# Substitutions in a nanobody directed at a maleylpyruvate isomerase domain protein

The target was a maleylpyruvate isomerase N-terminal domain-containing protein from Micrococcales, and the sequence used may represent a single domain.

Target sequence: MTEHASQLCRQAQARLMHRVVQLTDKDIRSPSLLPDWTVGHVLTHLARNADAHSRRLSGALHGRDVPKYESGQEQRRNEIQEGSTRSAREIIADLNVSMSHLEEIFTQCTSSRVA

Starting nanobody (VHH, 121 residues): QVQLQESGGGLVQAGGSLRLSCTYSGQSISRLTMGWFRQAPGKERETVATIDPGGLFTQYADAVKGRFTISRDNAKDTVYLEMNSLKPEDTAVYYCASGDVRYSTKGFDNWGQGTQVTVSS

Here is the predicted structure of the unmutated complex.
């Protein structure tokens, strides 16, 4: 079950990255389906979400209860807004690394029996 | 002491090759954009090459395209610059630098001390 879930996550991340790696600066600035957010906002948010999950999973591996978000909602909003102004290459590289790091930790959880 | 440490510089004849290495002691480079920069006497520091944390994107100065190759080995926390077909105008102090891709508006904020590359004619 857990190994199957890890493989499905890896496949979904690969499909996402396959689609996003081709995005241009123009694409990143385009409106998303979310009001007032560009594609750049959405991708930045996904990267920060992956980081948050990585912190929680890493903490669980070491027996610590890590807060889901270390900063307040205003700080989170500012990080997303600031991150959305980066180039497509920067946003895509950020997302790729954040998702890869989460996948690696998730694999460690499925191997170590630490829940 | 967390620091970037360059090595591999030296004196080489025009047309020769060198490989520079840069290791980040005490820190992982897996989330960092890495770059090589150079500064010749009396000139401003310039970008030579950069490489994203996952290696998806590399960038080269026009003057070095086709001759230099940047690469990274995250397991060793090391970035490399393979320099081929060296010219006297490549003579400079070469610096390794890092920046967190999440905060790219801050640019490259951690720098090595540099290694001298001298290309004789």
């Amino acid at each position: 079950m857990t190994e199957h879930a890890s493989q499905l996550c890896r496949q979904a991340q690969a499909r996402l990255m396959h689609r996003v790696v081709q995005l241009t600066d123009k694409d990143i600035r385009s409106p998303s389906l979310l009001p007032d957010w560009t594609v750049g906002h959405v991708l930045t948010h996904l990267a920060r979400n992956a980081d948050a999950h990585s912190r929680r999973l890493s903490g669980a591996l070491h027996g610590r209860d890590v807060p889901k978000y270390e900063s307040g909602q205003e700080q989170r909003r500012n990080e997303i807004q600031e991150g959305s102004t980066r180039s497509a290459r920067e946003i895509i590289a950020d997302l790729n690394v954040s998702m890869s790091h989460l996948e690696e930790i998730f694999t460690q959880c499925t191997s170590s029996r630490v829940a | 002491q967390v620091q970037l440490q360059e090595s591999g510089g030296g004196l080489v004849q025009a047309g020769g090759s060198l490989r520079l290495s840069c290791t980040y002691s005490g820190q992982s480079i897996s989330r960092l954009t890495m770059g090589w920069f150079r500064q010749a006497p009396g000139k401003e520091r310039e970008t030579v090459a950069t490489i994203d944390p996952g290696g998806l994107f590399t960038q080269y100065a026009d003057a070095v395209k086709g001759r230099f190759t940047i690469s990274r080995d995250n397991a060793k926390d090391t970035v490399y610059l393979e320099m081929n077909s060296l010219k006297p105008e490549d003579t400079a102090v070469y610096y390794c630098a890092s920046g967190d891709v999440r905060y790219s508006t801050k640019g490259f904020d951690n720098w090595g001390q540099g290694t001298q590359v001298t290309v004789s004619s």

The site was almost entirely helical. Along the target's Arg89 to His101 stretch, the acidic Glu90 and Asp94 lay among the nonpolar Ile92, Ala93 and Val97 and the polar Asn96 and Ser98. Met17, Val21, Arg48, Asp51, Glu82, Thr85 and the loop residue Arg86 completed the surface.

All structures and binding changes described here were computed, and none was observed experimentally. Each design was made from, and compared with, the best one so far, called the parent. Substitutions always refer to the nanobody, which is numbered sequentially rather than by an antibody scheme.

## D52G and S104F

Combining D52G in CDR2 with S104F in CDR3 gave a large predicted loss of binding. In the starting nanobody, Asp52 rested against the target's Ala93, and Ser104 hydrogen-bonded to its Glu90. Glycine removes a side chain and phenylalanine replaces a hydroxyl with a bulky ring, but the variant could not be placed reliably, and either could have been responsible.

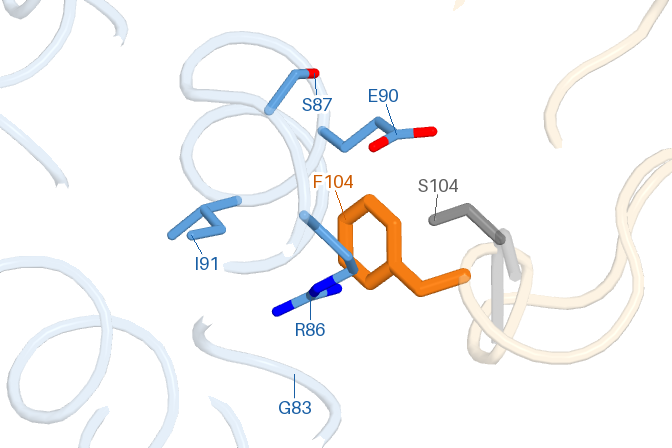
S104F laid onto the parent's pose near target Arg86 and Glu90, with the old side chain gray, the new one orange and target residues blue. These views use one predicted model apiece and draw its polar contacts as dashes; the text counts only contacts that most of the models share.

## D52N and S104R

With D52N and S104R, predicted binding was much weaker. Asparagine keeps the size of Asp52 without its charge. Arginine at 104 could in principle pair with the target's Glu90, but might also be repelled by its Arg86. No dependable complex emerged to test either possibility.

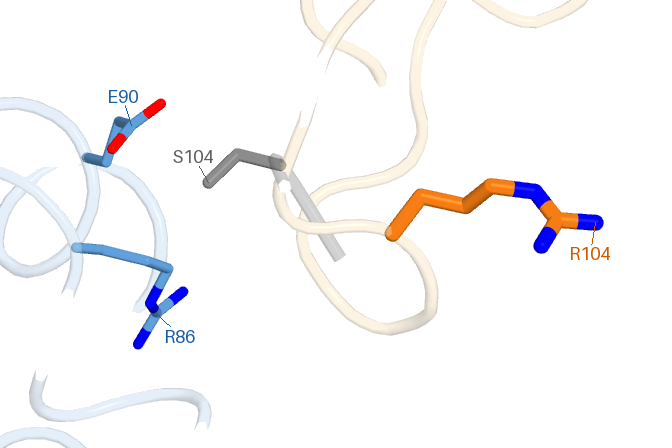
S104R laid onto the parent's pose, with target Arg86 and Glu90.

## G54L and S104A

G54L in CDR2, together with S104A, was predicted to diminish binding greatly. Gly54 had only grazed the target's Asn96 and Val97, and there may have been no room for leucine, while alanine could not retain the Ser104 hydrogen bond. The binding mode was uncertain, and the two effects were inseparable.

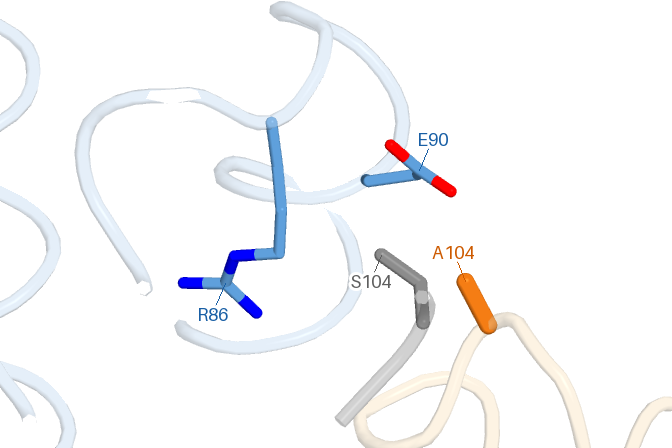
S104A beside target Arg86 and Glu90.

## R31Y and V101F

Predicted binding was weaker after R31Y in CDR1 and V101F in CDR3. Arg31 had formed a salt bridge with the target's Asp51, hydrogen-bonded to its Ser98 and His101, and lain against Val97, despite the like charge of nearby Arg48. Val101 had touched the target's Glu90 and Asp94 and made a backbone hydrogen bond to Arg86. Tyrosine cannot form a salt bridge, a plausible cost, although this design had no trustworthy pose.

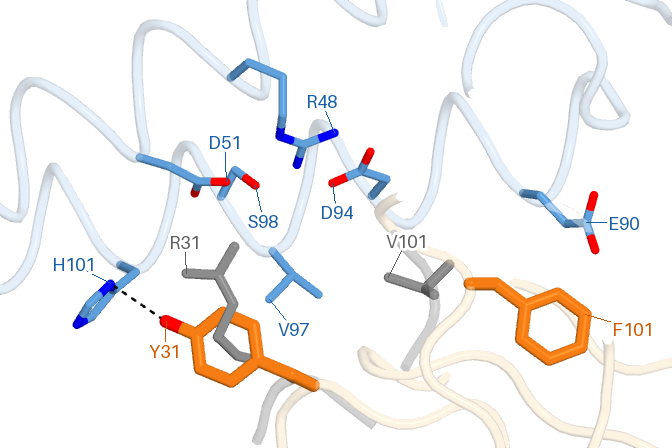
R31Y and V101F among target Arg48, Asp51, Glu90, Asp94, Ser98 and His101.

## D52Q

On its own, D52Q produced a large predicted loss. Glutamine is neutral and one carbon longer than the aspartate that had met the target's Ala93. The complex was too uncertain to show why this mattered.

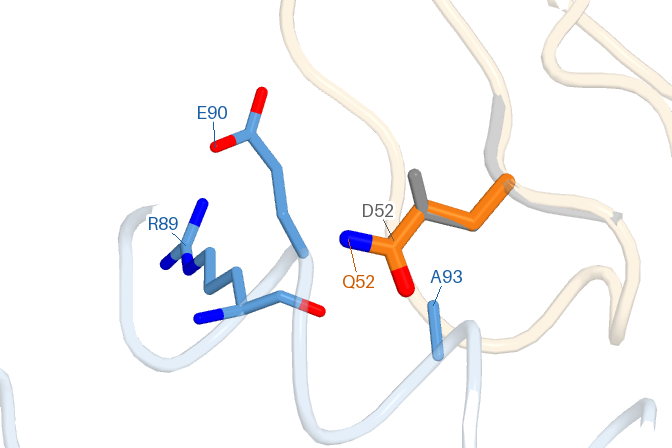
D52Q laid onto the parent's pose, with target Arg89, Glu90 and Ala93.

## F57E and V101W

The pairing of F57E in CDR2 with V101W was predicted to diminish binding sharply. The Phe57 ring had covered the target's Val21, Arg89 and Ile92, a largely nonpolar patch that would suit a carboxylate poorly. Tryptophan may also have crowded position 101, but neither explanation could be checked without a credible pose.

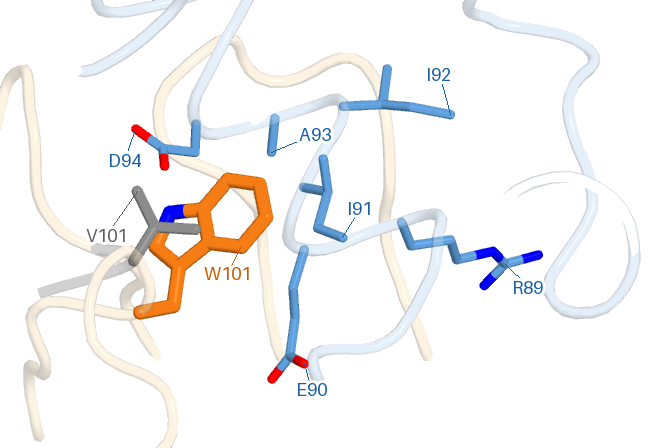
V101W laid onto the parent's pose near target Glu90, Ala93 and Asp94.

## V101H

V101H left predicted binding essentially unchanged. The new histidine kept the backbone hydrogen bond to the target's Arg86 and exchanged valine's packing against Glu90 and Asp94 for a hydrogen bond to Glu90. Elsewhere, Arg31 lost its bond to the target's Ser98 but escaped the nearby charge of Arg48, and the nanobody's Leu56 parted from target Asn96. These changes apparently balanced, and the parent was retained.

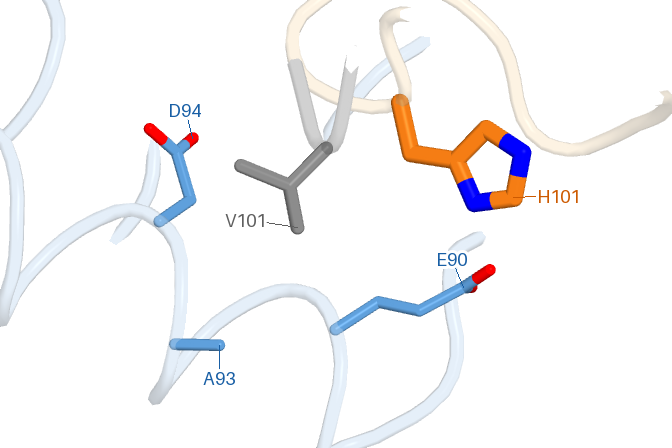
V101H with target Glu90, Ala93 and Asp94.

## G54Y

A large predicted loss followed G54Y, and the nanobody's placement became unreliable. As with leucine, a bulky side chain replaced a glycine that had skimmed the target's Asn96 and Val97. This single substitution suggested that the position needed glycine's small size or backbone freedom.

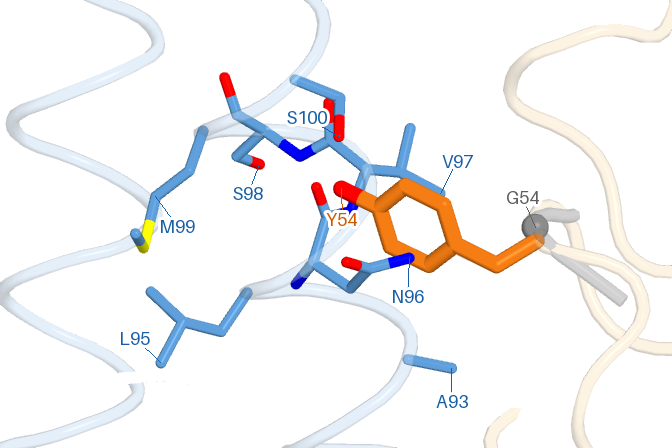
G54Y laid onto the parent's pose near target Ala93, Asn96, Val97 and Ser100.

## P53M

Predicted binding was far weaker with P53M in CDR2. Pro53 had sat against the target's Val97, and the methionine variant had no well-defined position. Because both residues are nonpolar, proline's compact shape or its restraint of the loop probably mattered more than hydrophobicity alone.

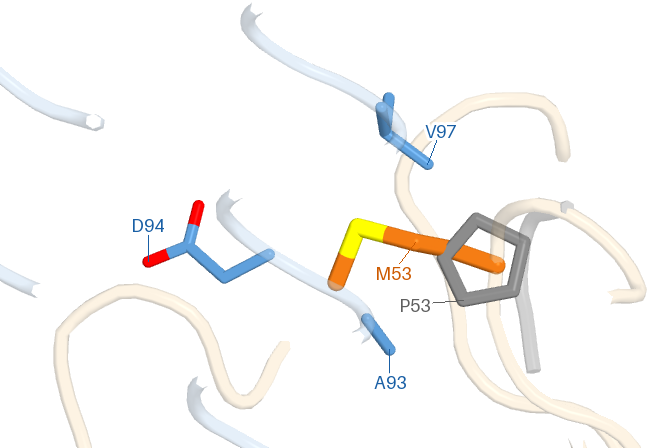
P53M with target Ala93, Asp94 and Val97.

## S30I and T105K

S30I in CDR1 and T105K in CDR3 were together predicted to boost binding. Ile30, like the serine, only brushed the target's Val97. Lys105 just reached its Thr85, whereas threonine had made no steady contact. Elsewhere, Leu56 gained packing against the target's Ile92, and Arg31 lost its contact with Val97. Added positive charge may have suited this partly acidic surface, but such faint contacts explained little and neither substitution could be credited alone. This design became the parent.

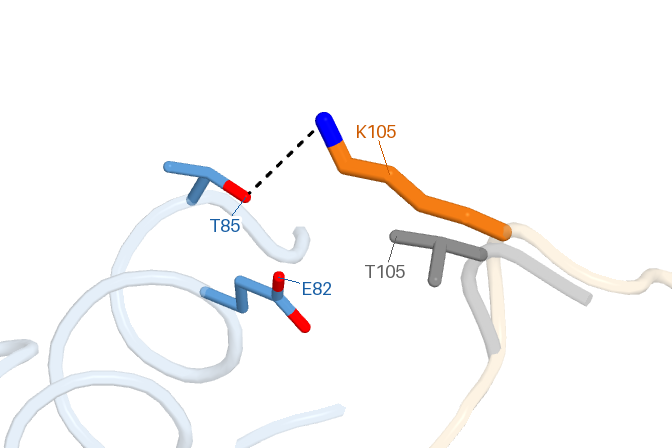
T105K near target Glu82 and Thr85.

## R31Y and V101F on the Ile30/Lys105 parent

Applied to the new parent, R31Y and V101F gave a predicted loss. Tyr31 lay against the target's Asp51 and His101 but lacked arginine's salt bridge and bond to Ser98. Phe101 kept the backbone bond to Arg86 without valine's packing, and Ser104 lost its target contacts. The nanobody's Arg102 took over the bridge to Asp51 and touched Asp94, while Ile30 reached the target's His101. This rearrangement apparently did not compensate.

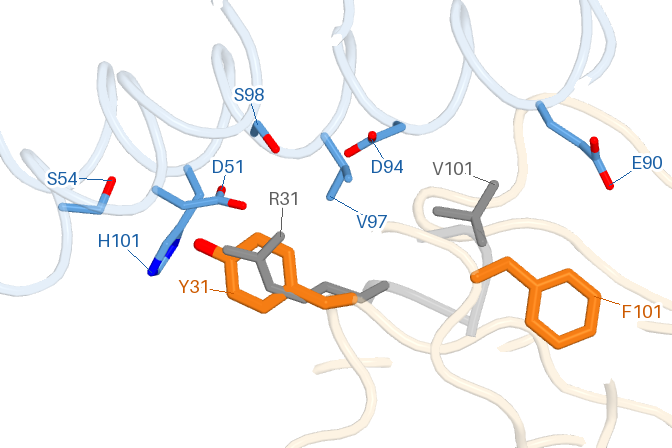
R31Y and V101F among target Asp51, Glu90, Asp94, Ser98 and His101.

## I30L and P53Y

I30L with P53Y made predicted binding much weaker and left the complex unresolved. Both positions had faced the target's Val97, Ile30 only marginally. Given the methionine result, replacing proline was the likelier cause, although the leucine was not tested separately.

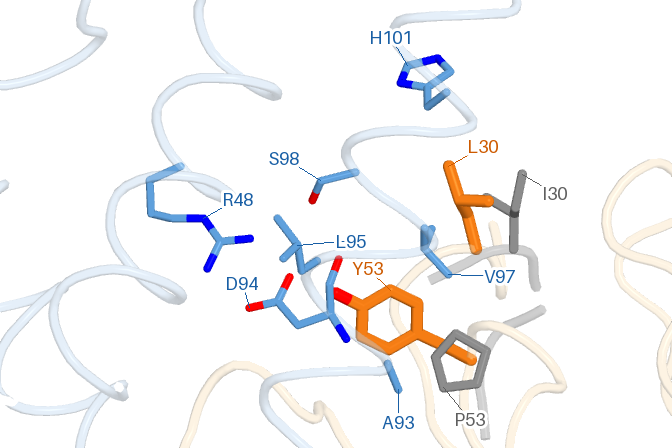
P53Y and I30L near target Ala93, Asp94, Val97 and His101.

## Q59V and K105T

Q59V in CDR2 and the reversion K105T brought a large predicted loss, with no reliable binding mode. Gln59 had lightly touched the target's Arg89, and Lys105 its Thr85. Both long polar side chains gave way to short branched ones, but their slight contacts did not account for so large an effect.

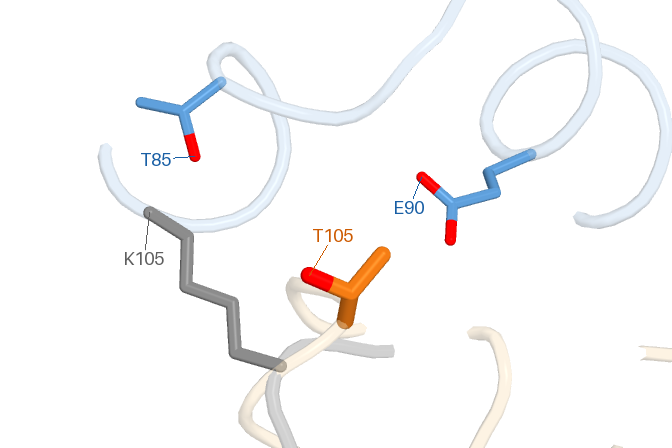
K105T with target Thr85 and Glu90.

## L56K

The CDR2 substitution L56K was predicted to diminish binding severely. Leu56 had nestled against the target's Val21, Ile92 and Asn96, and no convincing complex was obtained with lysine. A charge on this mostly nonpolar patch would probably lose water without finding an acidic partner.

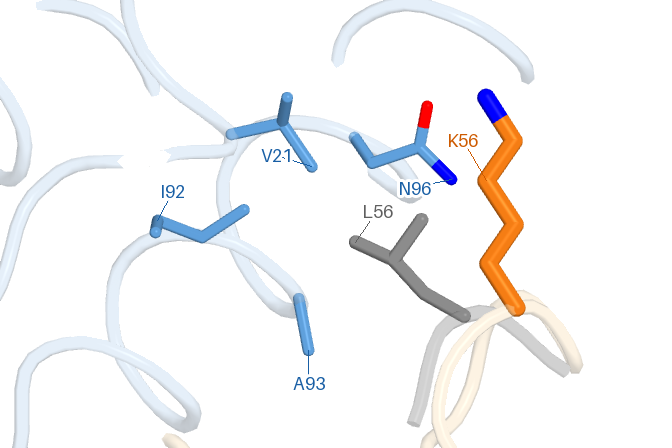
L56K among target Val21, Ile92, Ala93 and Asn96.

## V101Y

With V101Y, predicted binding was far weaker. Tyrosine preserved the backbone bond to the target's Arg86 and the packing against Glu90, but not against Asp94. Ser104 also stopped packing against Glu90, while Arg31 regained the target's Val97. These modest shifts did not fully explain the loss. Since histidine had been tolerated on the earlier parent, the position may accept a small ring but not a larger one.

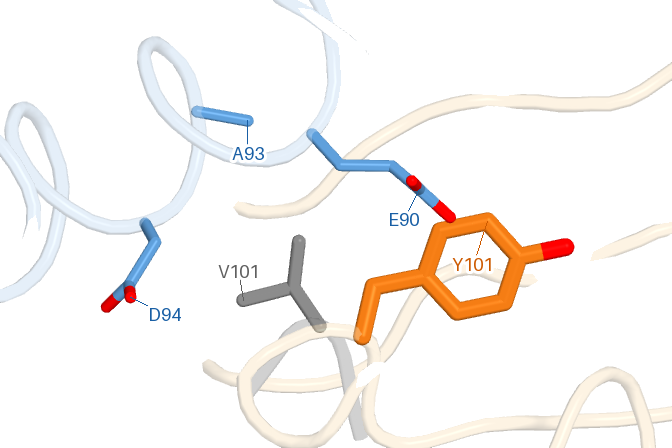
V101Y with target Glu90, Ala93 and Asp94.

## D52Q and S104A

Introducing D52Q and S104A together yielded a predicted gain. Gln52 met the target's Ala93 as aspartate had, and Ala104 stayed against Arg86 and Glu90 without serine's hydrogen bond, which was therefore dispensable here. Removing a negative charge near the target's acidic residues may have helped. However, D52Q alone and S104A with G54L had both given large predicted losses on the starting nanobody, so any benefit appeared to depend on the pairing or on Ile30 and Lys105. Both substitutions were carried forward.

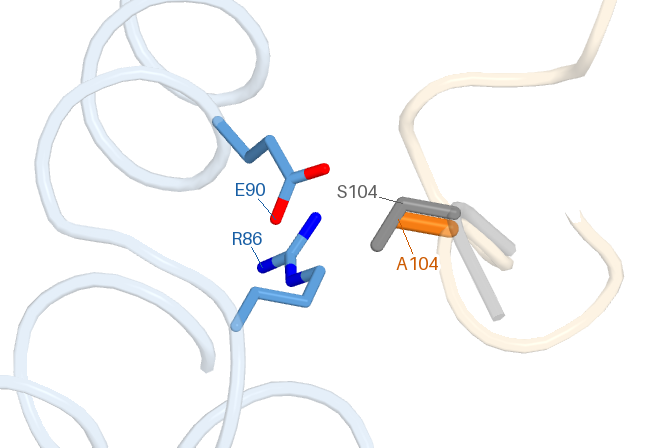
S104A beside target Arg86 and Glu90.

## G99K

Predicted binding was stronger with G99K in CDR3. Glycine had made no steady contact, whereas lysine formed a salt bridge with the target's Glu90. Arg31 also regained packing against the target's Val97, and Phe57 against its Val21. The long cationic side chain probably helped by supplying a partner for Glu90, which had lost its bond to Ser104. This design became the parent.

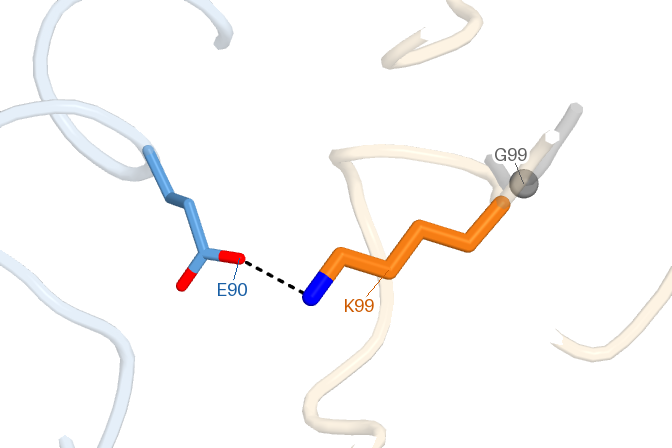
G99K with target Glu90.

## I30V and F57T

The combination of I30V and F57T was predicted to diminish binding. Val30 kept the marginal contact with the target's Val97. Thr57 reached only its Arg89, giving up Val21 and Ile92, and the neighboring Leu56 lost the target's Ile92 and Asn96. This shrinking of the nonpolar interface pointed to the missing ring, although F57T was not isolated.

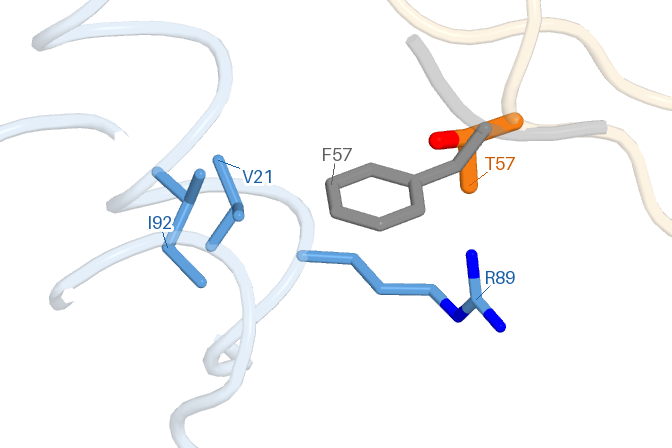
F57T with target Val21, Arg89 and Ile92.

## I30T and R102K

I30T, with R102K in CDR3, resulted in a predicted loss. Thr30 still grazed the target's Val97, and Lys102 lay against its Arg48 as arginine had. The contacts offered no explanation, and the cost could have come from either substitution.

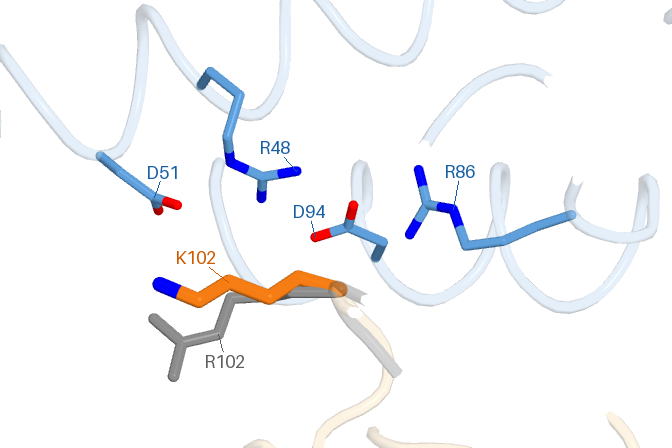
R102K among target Arg48, Asp51, Arg86 and Asp94.

## The final design and what the predictions favored

The best design carried S30I, D52Q, G99K, S104A and T105K. Its interface was modelled with confidence, and its predicted binding was far stronger than that of the starting nanobody.

Final sequence: QVQLQESGGGLVQAGGSLRLSCTYSGQSIIRLTMGWFRQAPGKERETVATIQPGGLFTQYADAVKGRFTISRDNAKDTVYLEMNSLKPEDTAVYYCASKDVRYAKKGFDNWGQGTQVTVSS

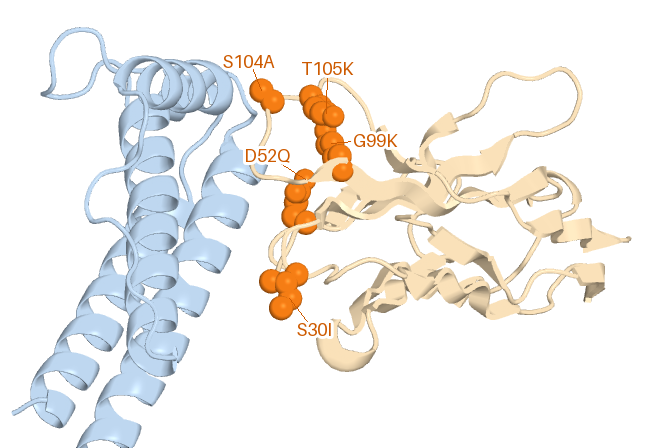
The final complex, with the target pale blue, the nanobody pale orange and the side chains that differ from the start as orange spheres.

The predictions favored a binder that paired cations with the target's carboxylates and covered its nonpolar patch closely. Arg31 bridged to target Asp51, and Lys99 to target Glu90. Leucine at 56 and phenylalanine at 57 covered the target's Val21, Ile92 and Asn96, while Pro53 met its Val97 and Gly54 kept the adjacent position free of bulk. Position 101 bound target Arg86 through the backbone and suited valine or histidine.

Support for Ile30, Gln52, Arg102, Ala104 and Lys105 came only from combined substitutions, and Gln52 was favorable only in context. The predictions argued against charge at 56, replacing Pro53, enlarging Gly54 and placing large aromatic rings at 101. Less directly, they also argued against giving up Arg31 or Phe57.